Reading a nanobody interface with a HicB-like antitoxin

The target, a HicB-like antitoxin domain-containing protein from the Parcubacteria group: MNKKSQKILSYNAIFTPNEQKGFNVSFPDFPGCVTFGNSFEDAKRYAREALELWIEELNQNKVFFFK

The starting binder, a nanobody of 126 residues: QVQLVESGGGLVQAGGSLRLSCAASGRTSSLQAMGWFRQAQGKEREFVATIILRGSSTYYTNSVKGRFTISRDDATNTVYLQMNSLKPEDTAIYYCAARVFGPPDSYSNPDDYRYWGQGTQVTVSS

Folding the sequences together gives this model.
């Protein structure tokens, strides 16, 4: 399997094949926002969930550091 | 956004058994893995066992292999650590931990775990 790139919530996601015949997923715009799935469909779903959580925590951090 | 509550610790004689429980609540769909770490007095927190929630893979530190078993109940979002053949060197505070980000092959580093319980004391007397 080859690397894939796809948009998740309007952000680029890089899908890298893993040993469970699925994909590891990373987001270039959000270092540390990484996840994985054991199929492409699972990896897409988990990537969306991971990104949603990451963005939610960024908003919480903005509140703490704003002002 | 995830709360972890440990239970099941206590005092037990060497050779005995205990079962620790860790109930997860909140945004549990985001969890990749849950596991157990322990910290003995005067020592650093060390990896004990982890279960990958996206599959069935389990991992153990060498000193507990064959004695401890990690398992899960998806209906209750609870992970268990069955500890058999306990030794005095197993005495520690046991912490439940949960991971939300990371690749599937990084499970023993406590810095990779976002959520932690408050810990439960396990004391094994000789």
């Amino acid at each position: 399997m080859n690397k894939k790139s796809q948009k998740i919530l309007s952000y680029n996601a890089i899908f890298t094949p893993n040993e469970q015949k699925g994909f590891n997923v990373s987001f270039p715009d959000f270092p540390g926002c990484v996840t994985f799935g054991n199929s492409f469909e699972d990896a897409k779903r988990y990537a969306r969930e991971a990104l949603e959580l990451w963005i939610e925590e960024l908003n919480q951090n903005k509140v703490f550091f704003f002002k | 956004q995830v709360q972890l509550v440990e239970s099941g610790g206590g005092l037990v004689q060497a050779g005995g058994s205990l079962r620790l429980s860790c109930a997860a609540s909140g945004r549990t769909s985001s969890l990749q893995a849950m596991g157990w770490f322990r910290q003995a007095q005067g020592k650093e927190r060390e990896f004990v066992a982890t279960i990958i929630l996206r599959g069935s893979s389990t991992y153990y530190t060498n000193s507990v292999k064959g004695r401890f078993t990690i398992s899960r109940d998806d209906a209750t979002n609870t992970v268990y650590l069955q500890m058999n053949s306990l030794k005095p060197e197993d005495t520690a505070i046991y912490y439940c931990a949960a991971r939300v980000f990371g690749p599937p092959d990084s499970y023993s580093n406590p810095d990779d775990y976002r959520y932690w319980g408050q810990g439960t004391q396990v004391t094994v007397s000789s």

The site spans helical target residues from Y46 to Q60, the strand residues N24, V34, T35 and F36, and the loop residues G32, C33 and N38. It mixes hydrophobic side chains with several glutamates. Numbering runs sequentially along each chain, without an antibody scheme.

Nothing here is measured: every structure and every effect on binding comes from computation. Each step makes substitutions in the template, the best design so far, and is compared with it.

Problem 1. What happens when the binder takes Q32E in CDR1 together with I52L and R54I in CDR2?

Solution. The variant is predicted to bind far worse. In the template, all three binder residues lie against target F36, and Q32 and R54 hydrogen-bond to target T35. R54 also bonds to the backbone of target F36, touches Y46, and uses its own backbone to bond to N38. The variant cannot be placed reliably. Lost polar bonds are a plausible cause, but no single substitution can be blamed.

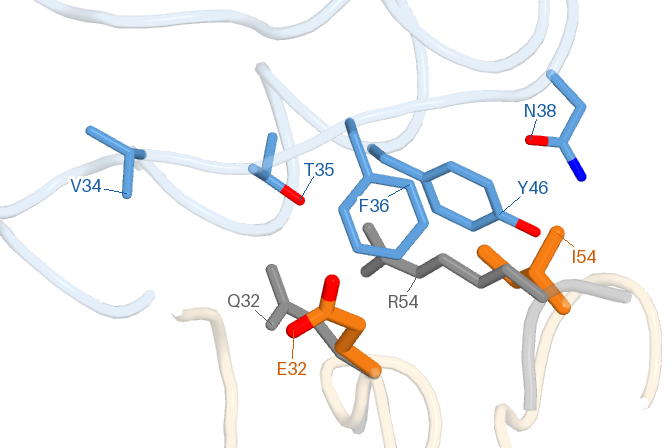
R54I and Q32E, overlaid on the earlier pose near target T35, F36 and Y46, with old side chains gray, new ones orange and target residues blue. These views use one predicted model apiece and draw its polar contacts as dashes; the text counts only contacts that most of the models share.

Problem 2. How does S29R, in CDR1, compare with the template?

Solution. The score is about the same. The serine only grazes target E49, whereas the arginine rests against it, though without a salt bridge. Elsewhere, binder Y115 gains a hydrogen bond to target E57. Neither gain earns the variant the template's place.

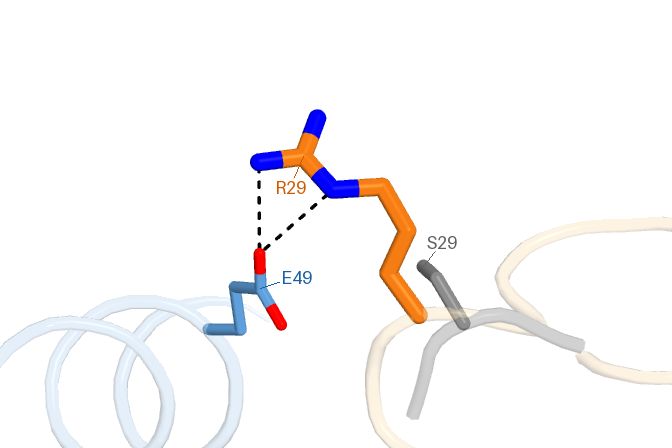
S29R beside target E49.

Problem 3. What does P103M do in CDR3?

Solution. Predicted binding is essentially unchanged. The proline brushes target N24, V34 and F36, and the flexible methionine makes fuller contact with N24 and V34. More contact alone is evidently not enough, and the template stays.

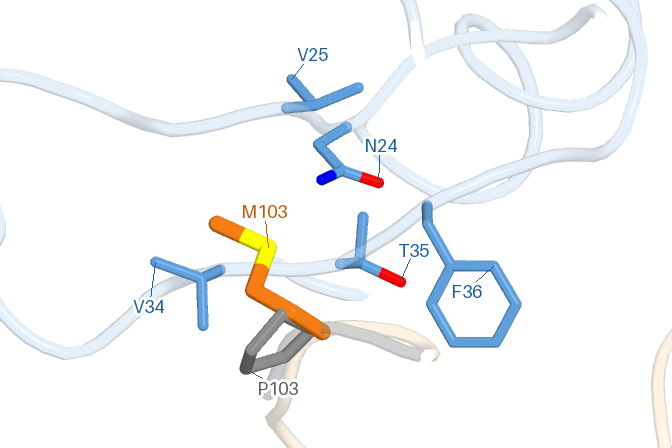
P103M with target N24, V34 and F36.

Problem 4. R99K exchanges one basic residue for another in CDR3. Does it matter?

Solution. It does: the variant is superior by the score and becomes the template. The arginine has only a glancing contact with target F36, and the lysine has no lasting contact with the target, so the contacts do not explain the gain.

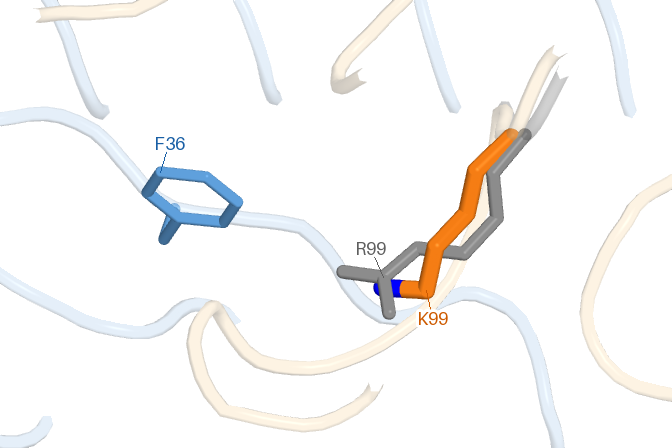
R99K near target F36.

Problem 5. What follows from F101L, in CDR3?

Solution. This design is predicted to bind worse and is set aside. The phenylalanine sits among target C33, A50, L53 and W54, a hydrophobic patch where a loop meets a helix. Leucine keeps A50 and W54 but loses C33 and L53. It is hydrophobic too, but probably lacks the breadth to cover the patch.

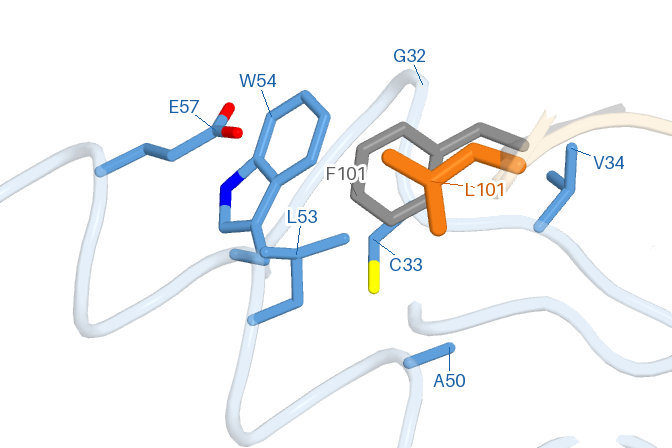
F101L among target C33, A50, L53 and W54.

Problem 6. How does the binder respond to R114S, late in CDR3?

Solution. The score hardly moves, and the template is retained. The arginine forms a salt bridge with target E57, while the short serine makes no consistent contact. The bridge therefore seems dispensable, perhaps because water competes well for charged groups at a protein surface.

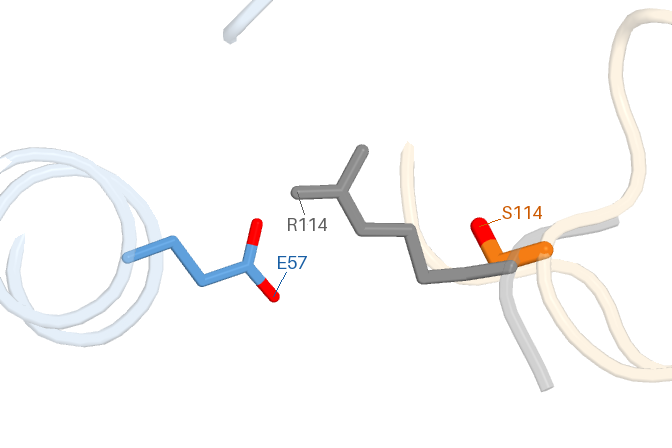
R114S near target E57.

Problem 7. What is the effect of S30L, in CDR1?

Solution. It is predicted to bind about as well as the template, which stays. The serine skims target E49 and L53, and the leucine settles against both. Binder Q1 also gains contact with target L53 and a hydrogen bond to E56. Leucine appears to fit here without bringing a net benefit.

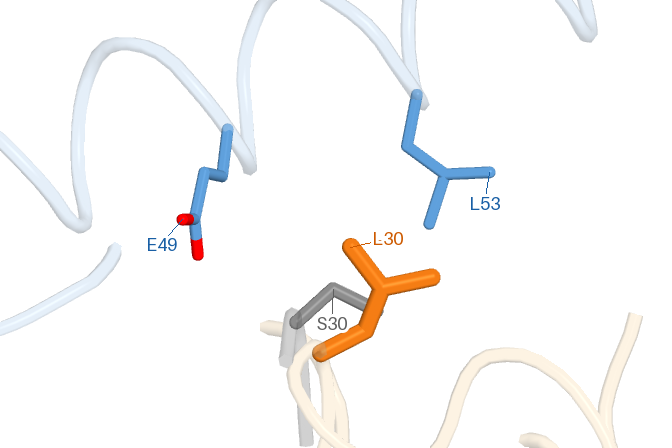
S30L with target E49 and L53.

Problem 8. How does P103I, in CDR3, fare?

Solution. The design is predicted to bind better, and it is carried forward with K99. Isoleucine replaces the proline's faint contacts with a firmer one to target N24. In CDR1, binder R27 now lies against target E56, and binder S30 hydrogen-bonds to the backbone of target E49. Since methionine also reached N24 without a gain, the benefit may be indirect, with the branched side chain altering how the binder sits.

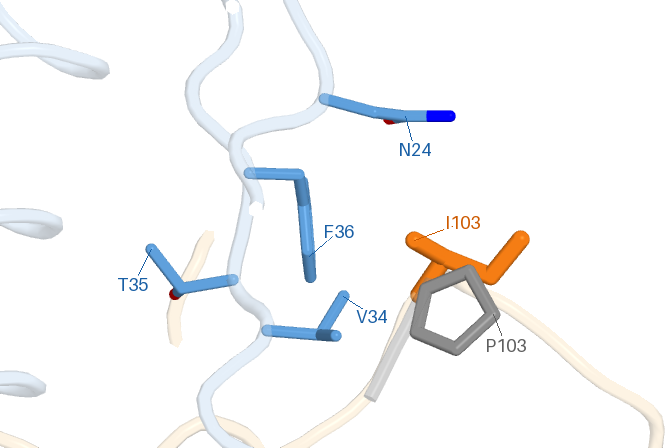
P103I with target N24, V34 and F36.

Problem 9. What comes of V100P, in CDR3?

Solution. By the score it is far inferior, and it is dropped. Proline touches target L53 just as valine does. The losses lie elsewhere: binder R27 no longer nestles against target E52 and E56, and binder S30 loses its bond to the backbone of target E49. Proline restricts the backbone and has no amide hydrogen, so it may reshape CDR3 and shift the binder.

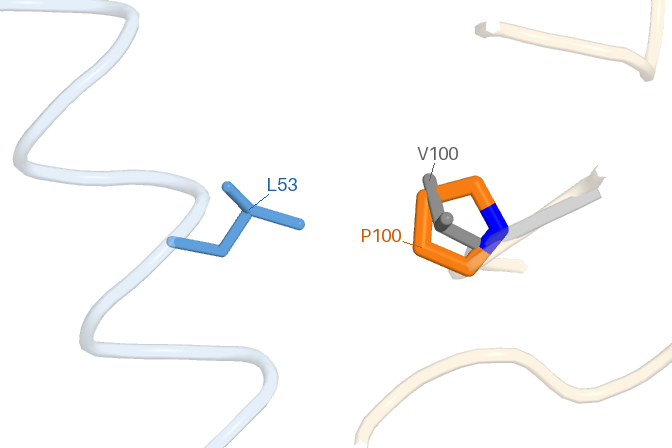
V100P beside target L53.

Problem 10. What is the combined effect of S30A in CDR1 with F101W and S108N in CDR3?

Solution. Together they leave the score about level, so the template stands. Binder A30 gives up the serine's bond to the backbone of target E49 and instead touches E49 and L53. Binder W101 keeps the phenylalanine's hydrophobic partners and adds a hydrogen bond to the backbone of target A50, which its ring NH makes possible. Position 108 has no persistent contact before or after. A gain and a loss may cancel, but this step cannot separate them.

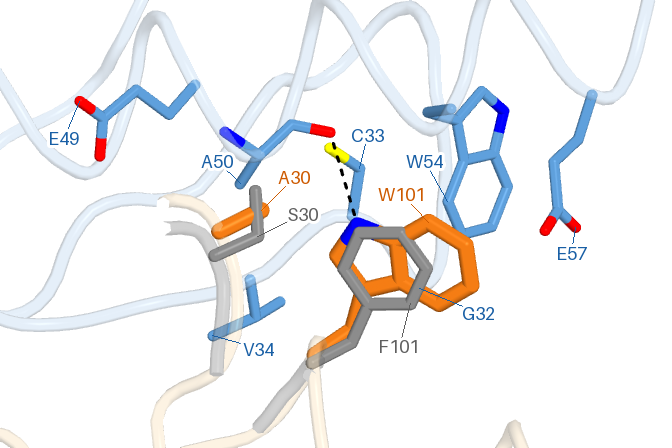
F101W and S30A with target C33, E49, A50 and W54.

Problem 11. What happens with Q32R in CDR1 plus R114Y and Y115E at the end of CDR3?

Solution. Predicted binding is far worse, and the variant is discarded. In the template, binder Q32 bonds to target T35 and touches F36, while binder R114 and Y115 engage target E57 through a salt bridge and a hydrogen bond, respectively. No trustworthy arrangement emerges for the variant. Arginine might crowd the strand, and the new glutamate might repel target E57, but neither idea is tested alone.

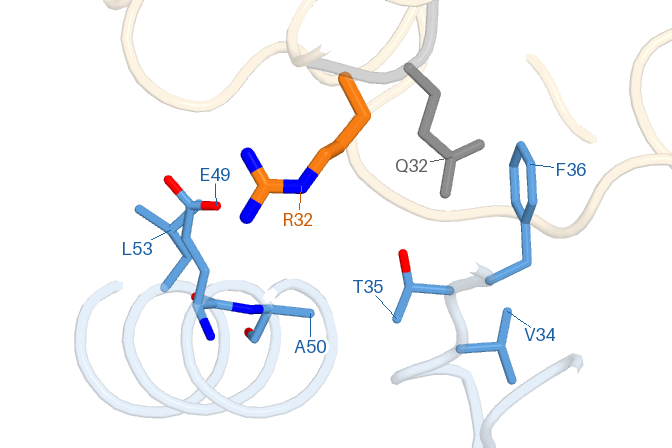
Q32R with target T35, F36, E49 and L53.

Problem 12. Y115W exchanges one aromatic residue for another in CDR3. What results?

Solution. The result is inferior by the score, so tyrosine stays. The tyrosine both leans on target E57 and hydrogen-bonds to it, whereas tryptophan scarcely reaches it. Binder R27 also loses its close fit against target E56, and binder S30 its bond to the backbone of target E49. The tyrosine hydroxyl likely offers a geometry that the bulkier ring cannot reproduce.

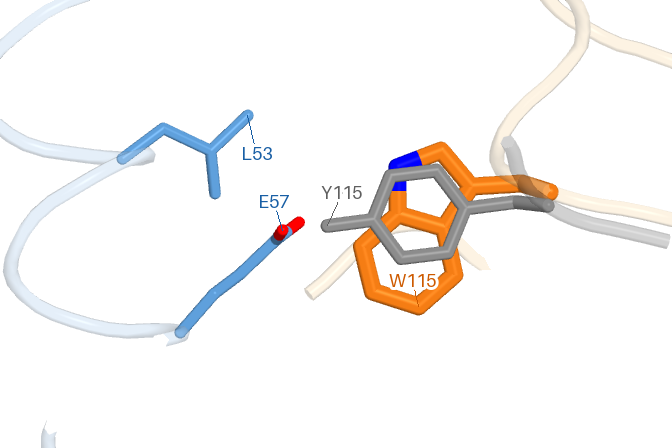
Y115W near target L53 and E57.

Problem 13. How does R54P, in CDR2, affect the design?

Solution. It is predicted to bind far worse and is not kept. The arginine bonds to target T35, the backbone of F36 and, through its own backbone, N38, while lying across F36 and Y46. With proline, the model finds no dependable complex. Proline has neither the reach nor the hydrogen-bond donors of arginine, and may also bend the loop. This suggests that losing R54 could have been enough to account for step 1.

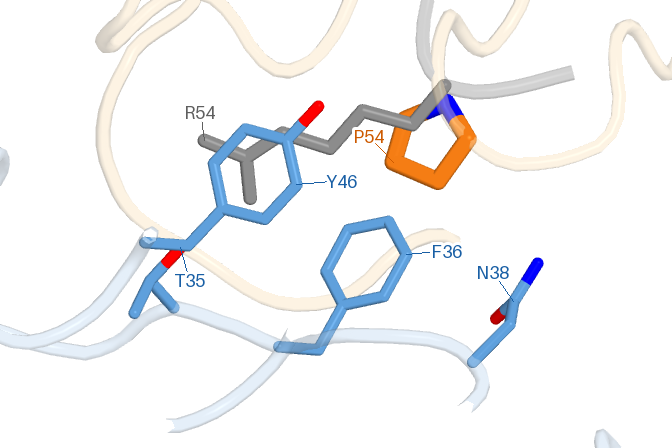
R54P with target T35, F36, N38 and Y46.

Problem 14. What does S30R do in CDR1?

Solution. The variant proves far inferior by the score, leaving the template in place. The new arginine touches target L53 and forms a salt bridge with E56, but the serine's bond to the backbone of target E49 is gone. Binder R27 also loses its contacts with target E52 and L53, including the E52 salt bridge. The two arginines probably compete for the same stretch of helix.

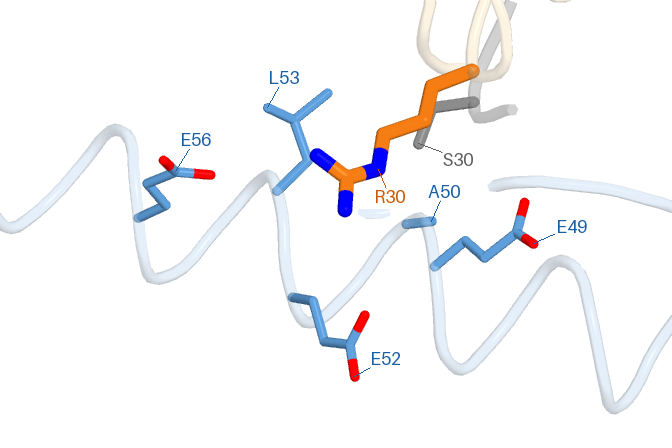
S30R among target E49, E52, L53 and E56.

Problem 15. And what of S30Y, at the same position?

Solution. This variant is predicted to bind worse, and serine is retained. Tyrosine rests on target E49 and L53 without the bond to the E49 backbone, and binder R27 again loses target E52 and L53. Leucine, on an earlier template, and alanine, in combination, were tolerated here. The trouble is therefore likely to be a long or bulky side chain displacing R27.

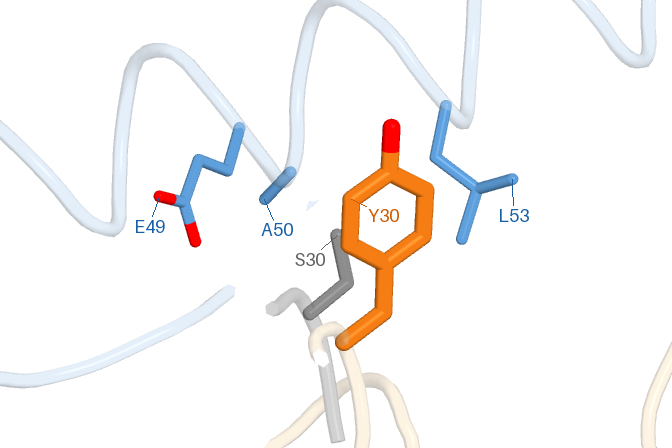
S30Y with target E49, A50 and L53.

Problem 16. What follows from G102S, in CDR3?

Solution. The substitution is inferior by the score and is left behind. The glycine makes a backbone-to-backbone hydrogen bond with target V34, as paired strands do. Serine loses it and only brushes target V34, T35 and F36. Glycine's flexibility or lack of a side chain probably permits the close approach.

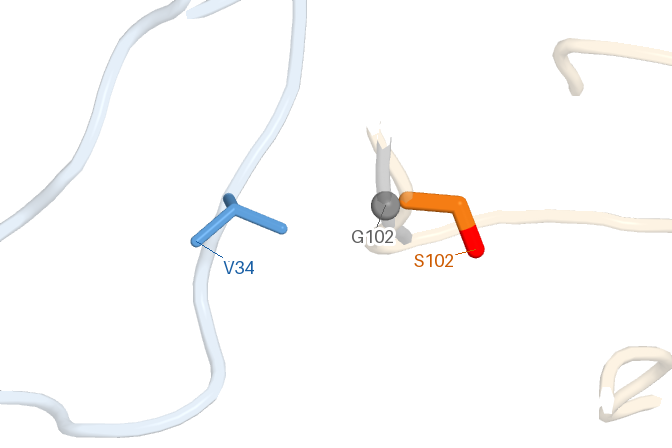
G102S beside target V34.

Problem 17. What is the combined effect of L31I in CDR1 with K99R and F101W in CDR3?

Solution. The combination is predicted to bind better and becomes the template. Binder positions 31 and 99 have no stable target contact before or after. Binder W101 covers target C33, A50, L53 and W54, extends to E57, and hydrogen-bonds to the backbone of A50. Binder I103 also gains contact with target V34. Tryptophan is a tempting explanation, but it is never tested alone and was part of the level result in step 10, so the credit belongs to the set.

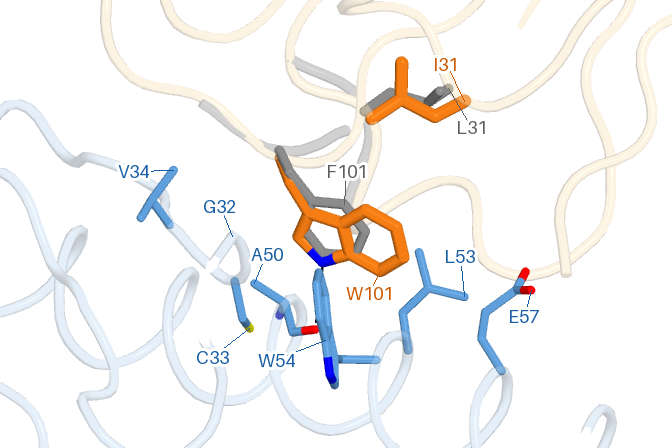
F101W and L31I with target C33, A50, L53, W54 and E57.

The design from step 17 is the best overall: QVQLVESGGGLVQAGGSLRLSCAASGRTSSIQAMGWFRQAQGKEREFVATIILRGSSTYYTNSVKGRFTISRDDATNTVYLQMNSLKPEDTAIYYCAARVWGIPDSYSNPDDYRYWGQGTQVTVSS

It differs from the start by L31I, F101W and P103I, since position 99 has returned to arginine. It is predicted to bind far better than the start, and its interface is modelled with confidence.

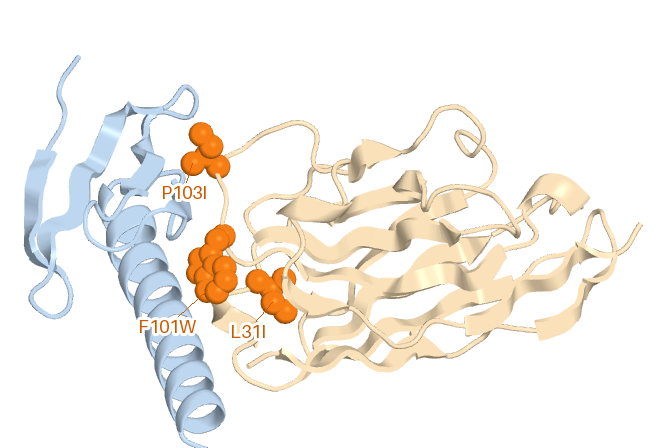
The whole final complex, with the target pale blue, the binder pale orange and the side chains that differ from the start as orange spheres.

The predictions favor a binder that grips both the strand and the helix of this target. On the strand side, they favor arginine at binder position 54 for its bonds around target T35 and F36, glycine at 102 for backbone pairing with target V34, and isoleucine at 103 against target N24 and V34. Binder Q32 also bonds to target T35, though it is never varied alone. On the helix side, they favor a large aromatic residue at binder position 101 for the patch around target A50 and W54, valine at 100 against target L53, and tyrosine at 115 for target E57. A small residue such as serine at 30 leaves binder R27 room to pair with target E52 and E56.

The predictions disfavor proline at binder positions 54 and 100, leucine at 101, serine at 102, tryptophan at 115, and arginine or tyrosine at 30. Despite the target's glutamates, they give no reward for adding a positive charge at 29, and no clear penalty for removing one at 114.